Side-chain preferences of a nanobody designed against a halobacterial MoaD/ThiS family protein

A leucine, lying in a stretch rich in glycine and aspartate, is the most distinctive residue of the site considered here. It belongs to a MoaD/ThiS family protein from Halobacteria, and the binder designed against it is a nanobody. All structures and effects on binding described below come from computational prediction, with none measured in the laboratory.

The target sequence is: MHWKLFATLAETAGEREVDVEVEPNATLADALAALFERHPALEAEIVEDGTVRDHINLLRNGEDPFTDGDGLDTRLDEDDELAAFPPVTGG

The starting nanobody is: QVQLQESGGGLVQPGGSLRLSCAASGFTISDRSMRWYRQAPGEEREFVAFISALLGLTNYADSVKGRFTISRDNGKNTLYLQMNSLKPEDTAVYFCVADDSGGERSWGQGTQVTVSS

This is the structural model for those sequences.
């Protein structure tokens, strides 16, 4: 499973791309858990009180799974690309 | 043998609170993603809340966000749904749902929640 990290998330992790291992039929929540095992400091940046922060964008293959999918319960394929970044501002 | 047993439903006034419980047996509740769904008369089942395996990350339907809280007590092997600021629109049968072995879902029998003045 491949994560792309952007902006301050990449700075916190110290790398822009992270490969993590997940089991077959993994969900987005499982991929986040694996990412946080590699980079524990990312959890505070992405999650508050057990939920994804409202201003953090998580994308699966360029699409927002919270708008058109099952959110954290979205099941992943092994060749999916995941991305995490703060909201983009014009500036 | 996975079994899910809901309780805590009932009649409540608008603005009131209820706490639903779902006792799980046949598996350790923290090892599986858990969900609450609800179904009002004549409607399809609607997602309410999700809690992930292990880390316990949560996700809510927009209609309940800020009012409902999903949680679990691993010592009691029990899933909870705390429902605050209840509205007549929340009237439904509420179901506890777990992932089963092999990727299928196990559903409880449901508990009725009625919000009426």
């Amino acid at each position: 499973m491949h994560w792309k990290l952007f902006a301050t998330l990449a700075e916190t992790a110290g790398e822009r791309e992270v490969d993590v291992e997940v089991e077959p039929n993994a969900t987005l929540a499982d991929a986040l858990a694996a990412l946080f095992e590699r980079h524990p400091a990312l959890e505070a940046e992405i999650v508050e009180d057990g939920t994804v922060r409202d201003h953090i964008n998580l994308l699966r293959n360029g699409e927002d799974p919270f708008t058109d999918g099952d959110g954290l319960d979205t099941r992943l394929d092994e060749d999916d690309e995941l991305a995490a970044f703060p909201p983009v501002t014009g500036g | 043998q996975v079994q899910l047993q809901e309780s805590g439903g009932g009649l409540v006034q608008p603005g009131g609170s209820l706490r639903l419980s779902c006792a799980a047996s046949g598996f350790t509740i923290s090892d599986r993603s858990m969900r609450w769904y609800r179904q009002a008369p004549g409607e399809e089942r609607e997602f309410v809340a999700f809690i992930s395996a292990l880390l316990g990350l949560t996700n809510y339907a927009d209609s309940v966000k800020g009012r409902f809280t999903i949680s679990r007590d691993n010592g009691k092997n029990t899933l909870y749904l705390q429902m605050n600021s209840l509205k007549p629109e929340d009237t439904a049968v509420y179901f506890c749902v777990a992932d089963d072995s092999g990727g299928e879902r196990s559903w409880g029998q449901g508990t009725q929640v009625t919000v009426s003045s």

Numbering runs sequentially along each chain and follows no antibody scheme. At the start, the binder's CDR2 rests F50, L55 and L57 on a largely nonpolar patch that includes the target's leucine, L72, while binder T58 hydrogen bonds to target G50 through the backbone. Binder R35 in CDR1 and R105 in CDR3 form salt bridges with target D73, and binder D99 forms one with target R75. Each step modifies the best design so far, called the parent, and is compared with it.

The first step, F50Y, comes out behind in the prediction. Binder F50 lies against target A29, L72 and D73, whereas the tyrosine variant cannot be placed reliably. Only a hydroxyl is added, which suggests that the ring tip has little room or no suitable polar partner.

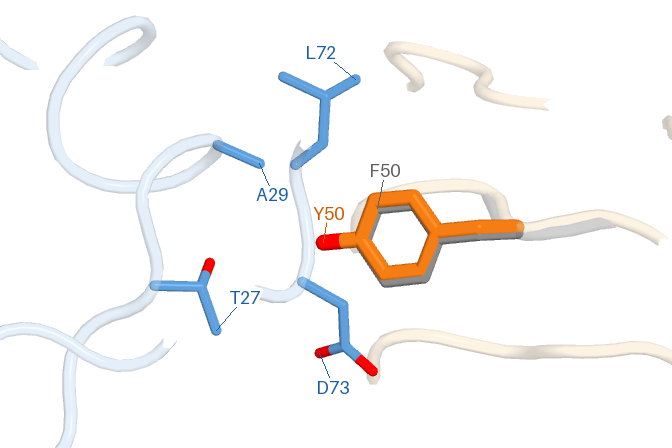
F50Y is overlaid on the parent's pose near target A29, L72 and D73, with the old side chain gray, the new one orange and target residues blue. Throughout, dashed lines are the polar contacts of just the one model drawn; the text counts only contacts that most of the models share.

With R35F/N59T, predicted binding is reduced. In the parent, R35 pairs with target D73, and N59 grazes target F66, D70, G71 and L72. The variant has no dependable pose. Phenylalanine cannot form the salt bridge, a plausible cost, but the effects of the two substitutions cannot be separated.

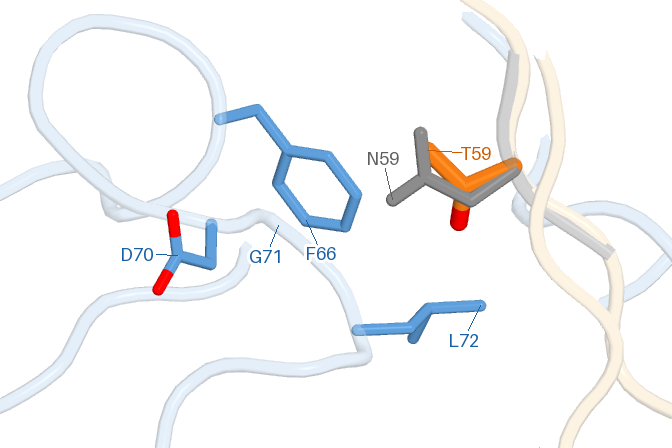
N59T is overlaid on the parent's pose beside target F66, D70, G71 and L72.

L57Y scores below the parent. Binder L57 sits against target L32 and V47, and with tyrosine the position of the nanobody becomes uncertain. A long, rigid ring probably fits poorly against these aliphatic side chains.

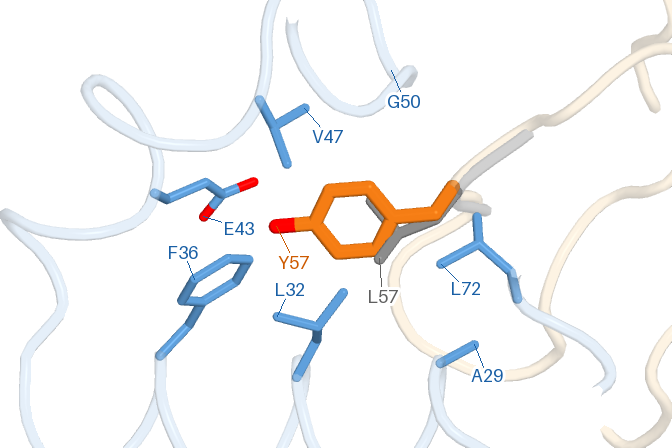
L57Y is shown in the parent's pose among target A29, L32, F36 and V47.

The L57N variant is expected to be a weaker binder. It too lacks a convincing bound arrangement. Asparagine is close to leucine in size, but its amide would have to shed water to face target L32 and V47, whose side chains offer no hydrogen bonds in return.

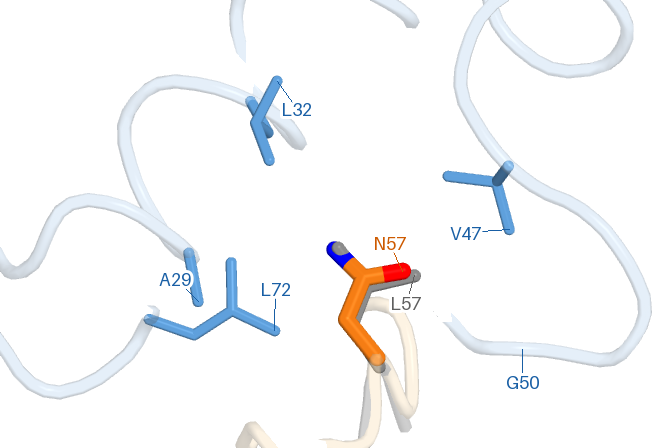
L57N is laid onto the parent's pose near target L32, V47 and L72.

L57M falls behind the parent in the prediction. Methionine is nonpolar, yet the complex is again poorly defined. The surface at target L32 and V47 seems to select for the shape of leucine as well as its hydrophobicity.

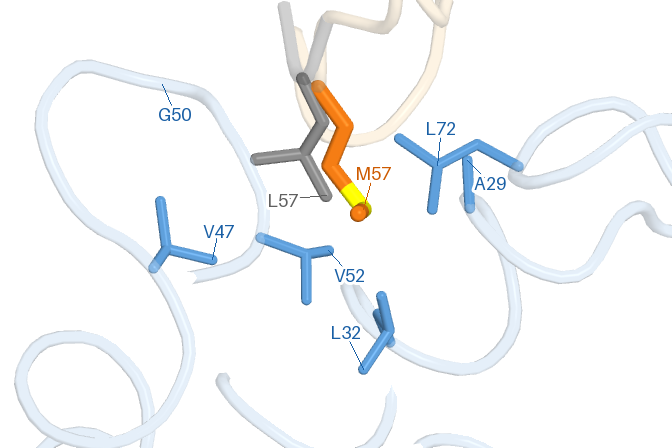
L57M appears in the parent's pose with target L32, V47 and V52.

Predicted binding is reduced by L55W. Binder L55 rests on A33 in a target helix, and the tryptophan variant finds no reliable placement. The indole may be too bulky to lie against the helix as leucine does.

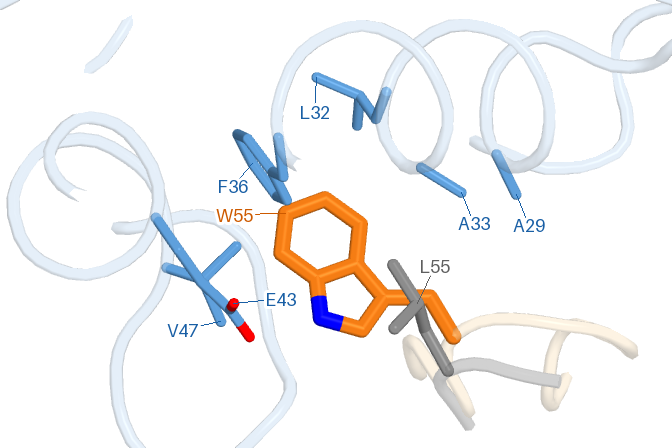
L55W is overlaid on the parent's pose beside target L32, A33 and F36.

L54K/G103D comes out ahead in the prediction and becomes the parent. Binder position 54, in CDR2, has no persistent target contact before or after. In CDR3, G103 brushes target R75, whereas D103 brushes target N25, and the nanobody shifts on the target. These marginal contacts do not explain the gain, and neither substitution can be credited alone.

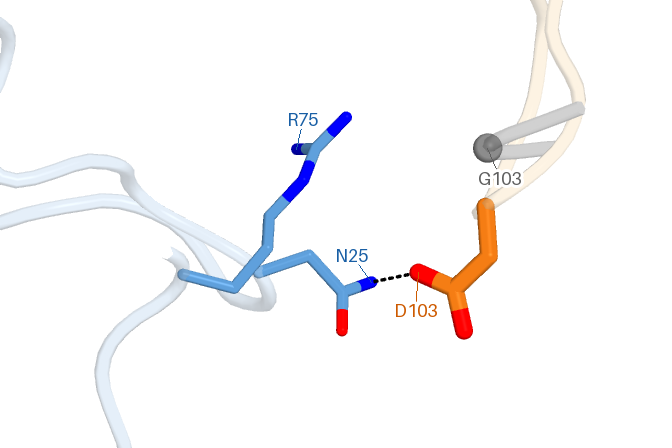
G103D is shown with target N25 and R75.

R35Y/D103Y scores far below this parent. Binder R35 had pressed against target D73 and formed a salt bridge with it, despite the like charge of target R75 nearby, while D103 only skimmed target N25. The variant cannot be positioned with confidence. Loss of the ion pair is a likely contributor, although either tyrosine could be responsible.

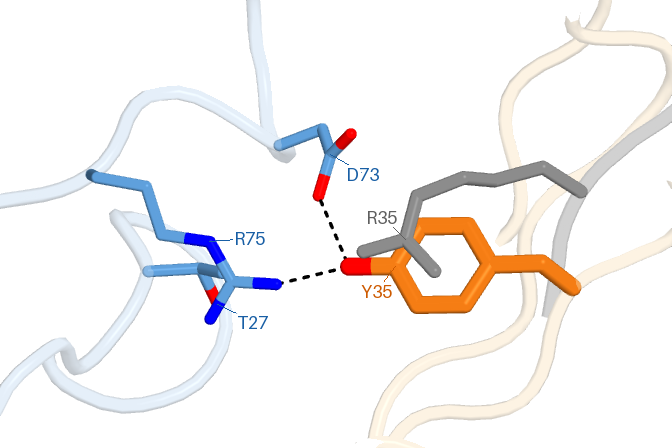
R35Y is shown near target T27, D73 and R75.

L57I is expected to give a much weaker binder. The parent's leucine contacts target L32, V47 and G50, but its isomer yields no trustworthy pose. Moving the branch next to the backbone changes shape at almost constant volume, which again points to a close steric fit.

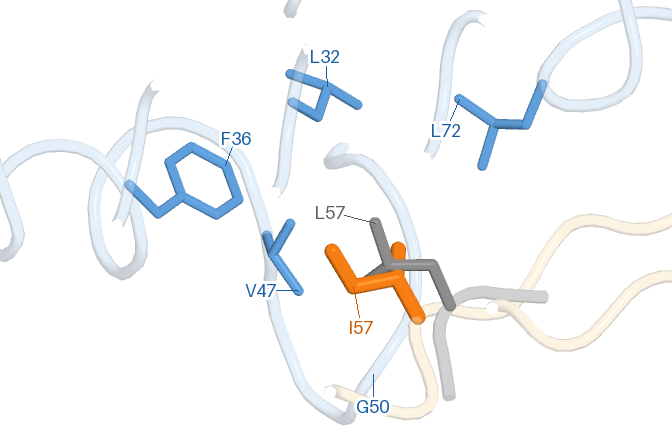
L57I is drawn among target L32, F36, V47 and G50.

With T58Q, predicted binding is improved, and the substitution is carried forward. Both residues make the same main-chain hydrogen bond with target G50. Such a bond can survive a change of side chain, but it leaves the improvement unexplained.

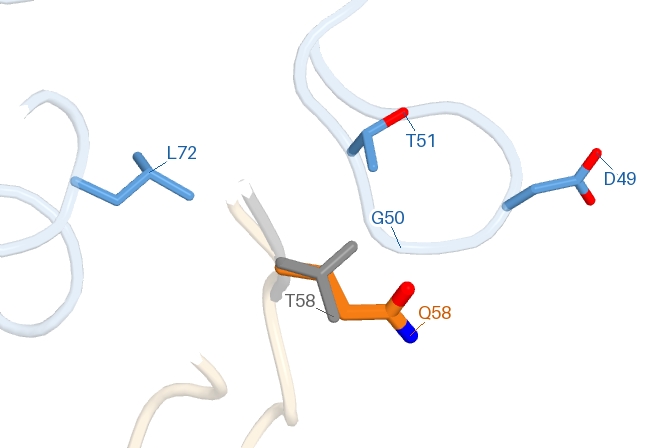
T58Q is shown beside target D49, G50 and T51.

R35Y/L55I comes out far behind in the prediction. Binder Y35 still touches target D73 but forms no salt bridge, and I55 keeps target A33 while losing the contact that L55 makes with target F36 in this parent. Elsewhere, binder L57 reaches target A29, but binder N59 loses its packing and its hydrogen bond to the backbone at target L72. Packing against D73 may be a poor replacement for charge pairing, though the penalty cannot be assigned to one substitution.

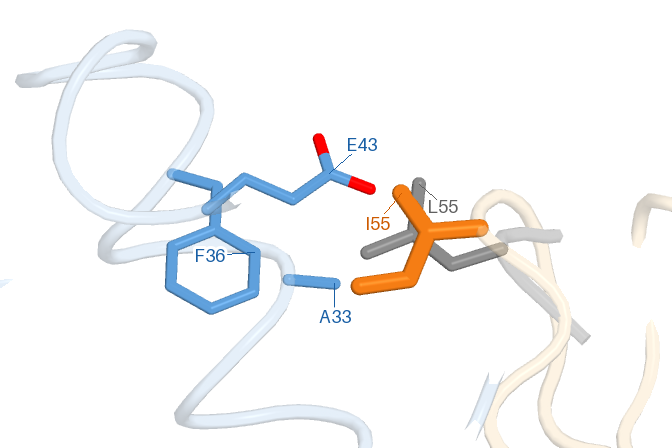
L55I is shown with target A33, F36 and E43.

F50W greatly reduces predicted binding. The phenyl ring fits against target A29, L72 and D73, whereas the indole leaves the complex unresolved. As with tyrosine, the space appears not to accept more than phenylalanine.

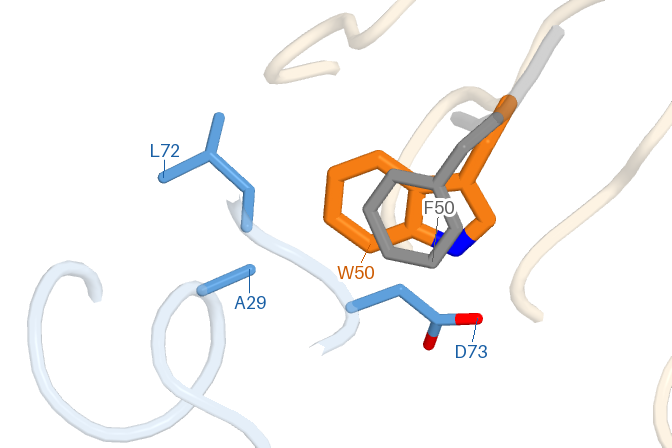
F50W is drawn against target A29, L72 and D73.

Q58K/N59Y scores above the parent and replaces it. Binder K58 retains the backbone bond to target G50. Y59 gives up the asparagine's hydrogen bond to target L72 and instead spreads across target F66, D70, G71 and L72, while binder L57 gains contact with target A29. An aromatic ring plausibly suits this loop, where glycine leaves the backbone accessible, but the lysine could also contribute on so acidic a target.

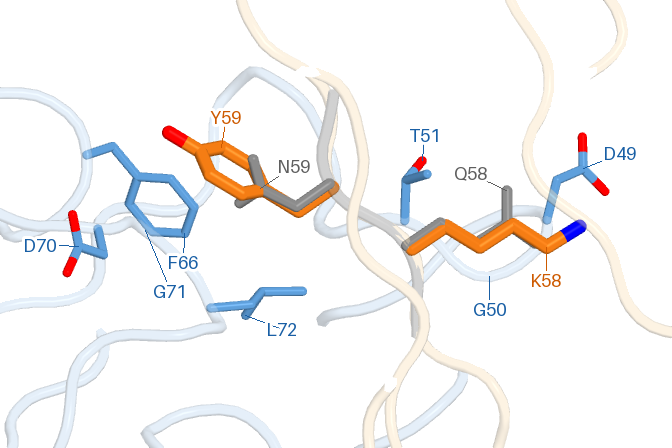
Q58K/N59Y is shown with target D49, G50, F66, D70, G71 and L72.

The F50S/D103E variant is expected to bind far more weakly. In the parent, F50 covers target A29, L72 and D73, and D103 now hydrogen bonds to target N25. No credible pose emerges for the variant. Serine would leave most of the ring's space empty, although a cost from the longer glutamate cannot be excluded.

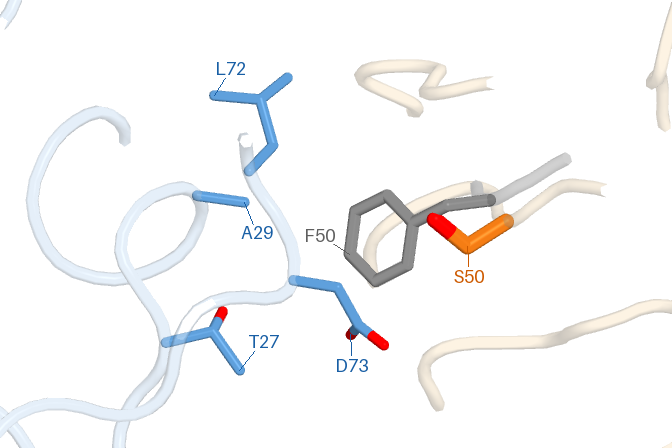
F50S is shown near target T27, A29, L72 and D73.

Y59W comes out ahead in the prediction and is retained. Tryptophan covers the same target residues as tyrosine, F66, D70, G71 and L72, and the design gains even though binder D103 loses its hydrogen bond to target N25. This step isolates position 59, where the broader ring probably covers the loop more fully.

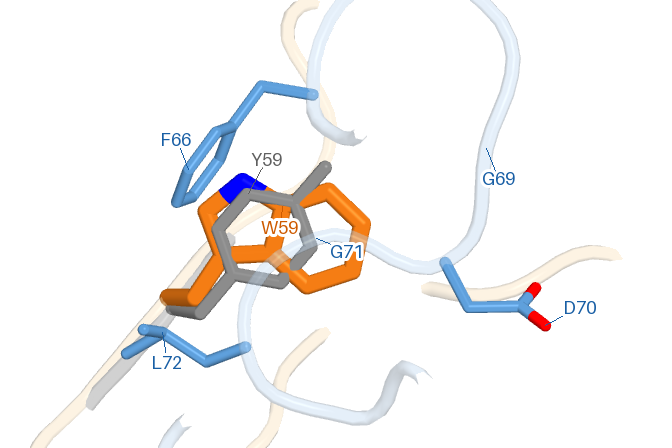
Y59W is drawn beside target F66, G69, D70, G71 and L72.

F50R scores far below the parent. The ring that met target A29, L72 and D73 is gone, and the nanobody has no well-defined placement. Although D73 offers an opposite charge, a flexible, charged side chain apparently cannot replace the fit of phenylalanine.

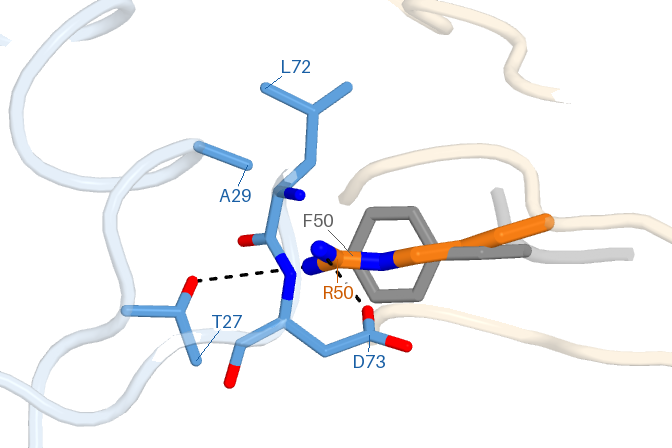
F50R is shown with target T27, A29, L72 and D73.

With D99S/D103P, predicted binding is reduced. Binder S99 loses the aspartate's salt bridge to target R75 and makes no lasting contact. P103 exchanges a glancing contact with target N25 for a backbone hydrogen bond to R75, and binder R35 no longer lies close to that like charge. These compensations seem not to repay the lost salt bridge, though proline may also constrain CDR3 unfavorably.

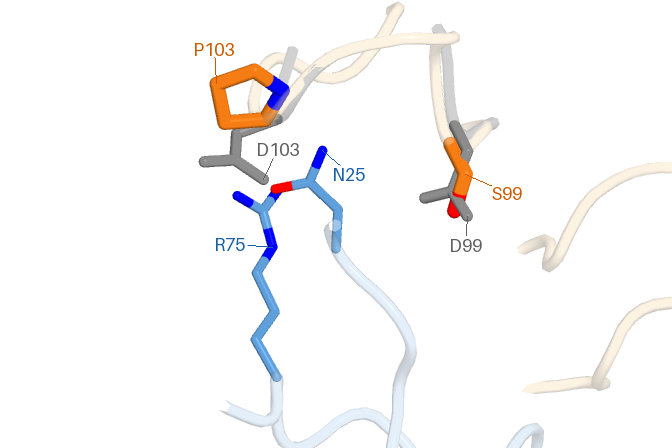
D99S/D103P is shown with target N25 and R75.

The best design overall carries L54K/T58K/N59W/G103D. It is expected to be a much stronger binder than the starting nanobody, and its interface is predicted with confidence.

Its sequence is: QVQLQESGGGLVQPGGSLRLSCAASGFTISDRSMRWYRQAPGEEREFVAFISAKLGLKWYADSVKGRFTISRDNGKNTLYLQMNSLKPEDTAVYFCVADDSGDERSWGQGTQVTVSS

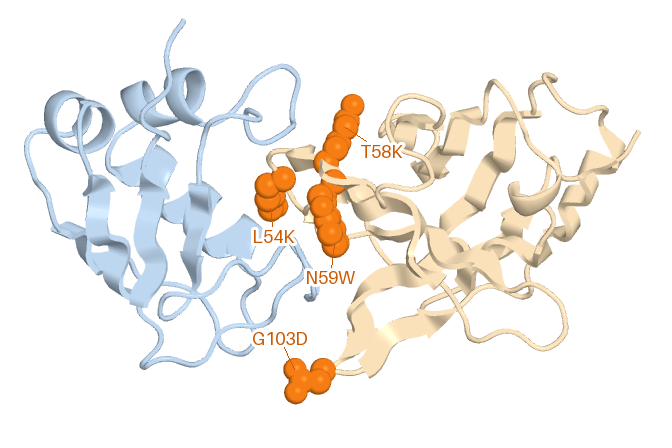
The final complex is shown with the target pale blue, the binder pale orange and the side chains that differ from the start as orange spheres.

Against this target, the predictions favor a closely fitted nonpolar CDR2. They prefer binder F50 against target A29, L72 and D73, binder L57 against target A29, L32 and V47, and binder L55 on target A33. Added bulk is rewarded at binder position 59, where tryptophan is the best residue tried against target F66 and the loop from D70 to L72. Position 58 bonds to target G50 through its backbone and accepts threonine, glutamine or lysine. Binder K54 and D103 are favored as a pair, for reasons the contacts leave open.

Around this core, the predictions favor complementary charges, with binder R35 and R105 facing target D73 and binder D99 facing target R75. Every variant lacking R35 or D99 falls behind, although each carries a second substitution, and R105 is untested. The changes to avoid are therefore removing these salt bridges, enlarging or adding polarity to F50, and replacing L55 or L57, even with nonpolar residues of similar size.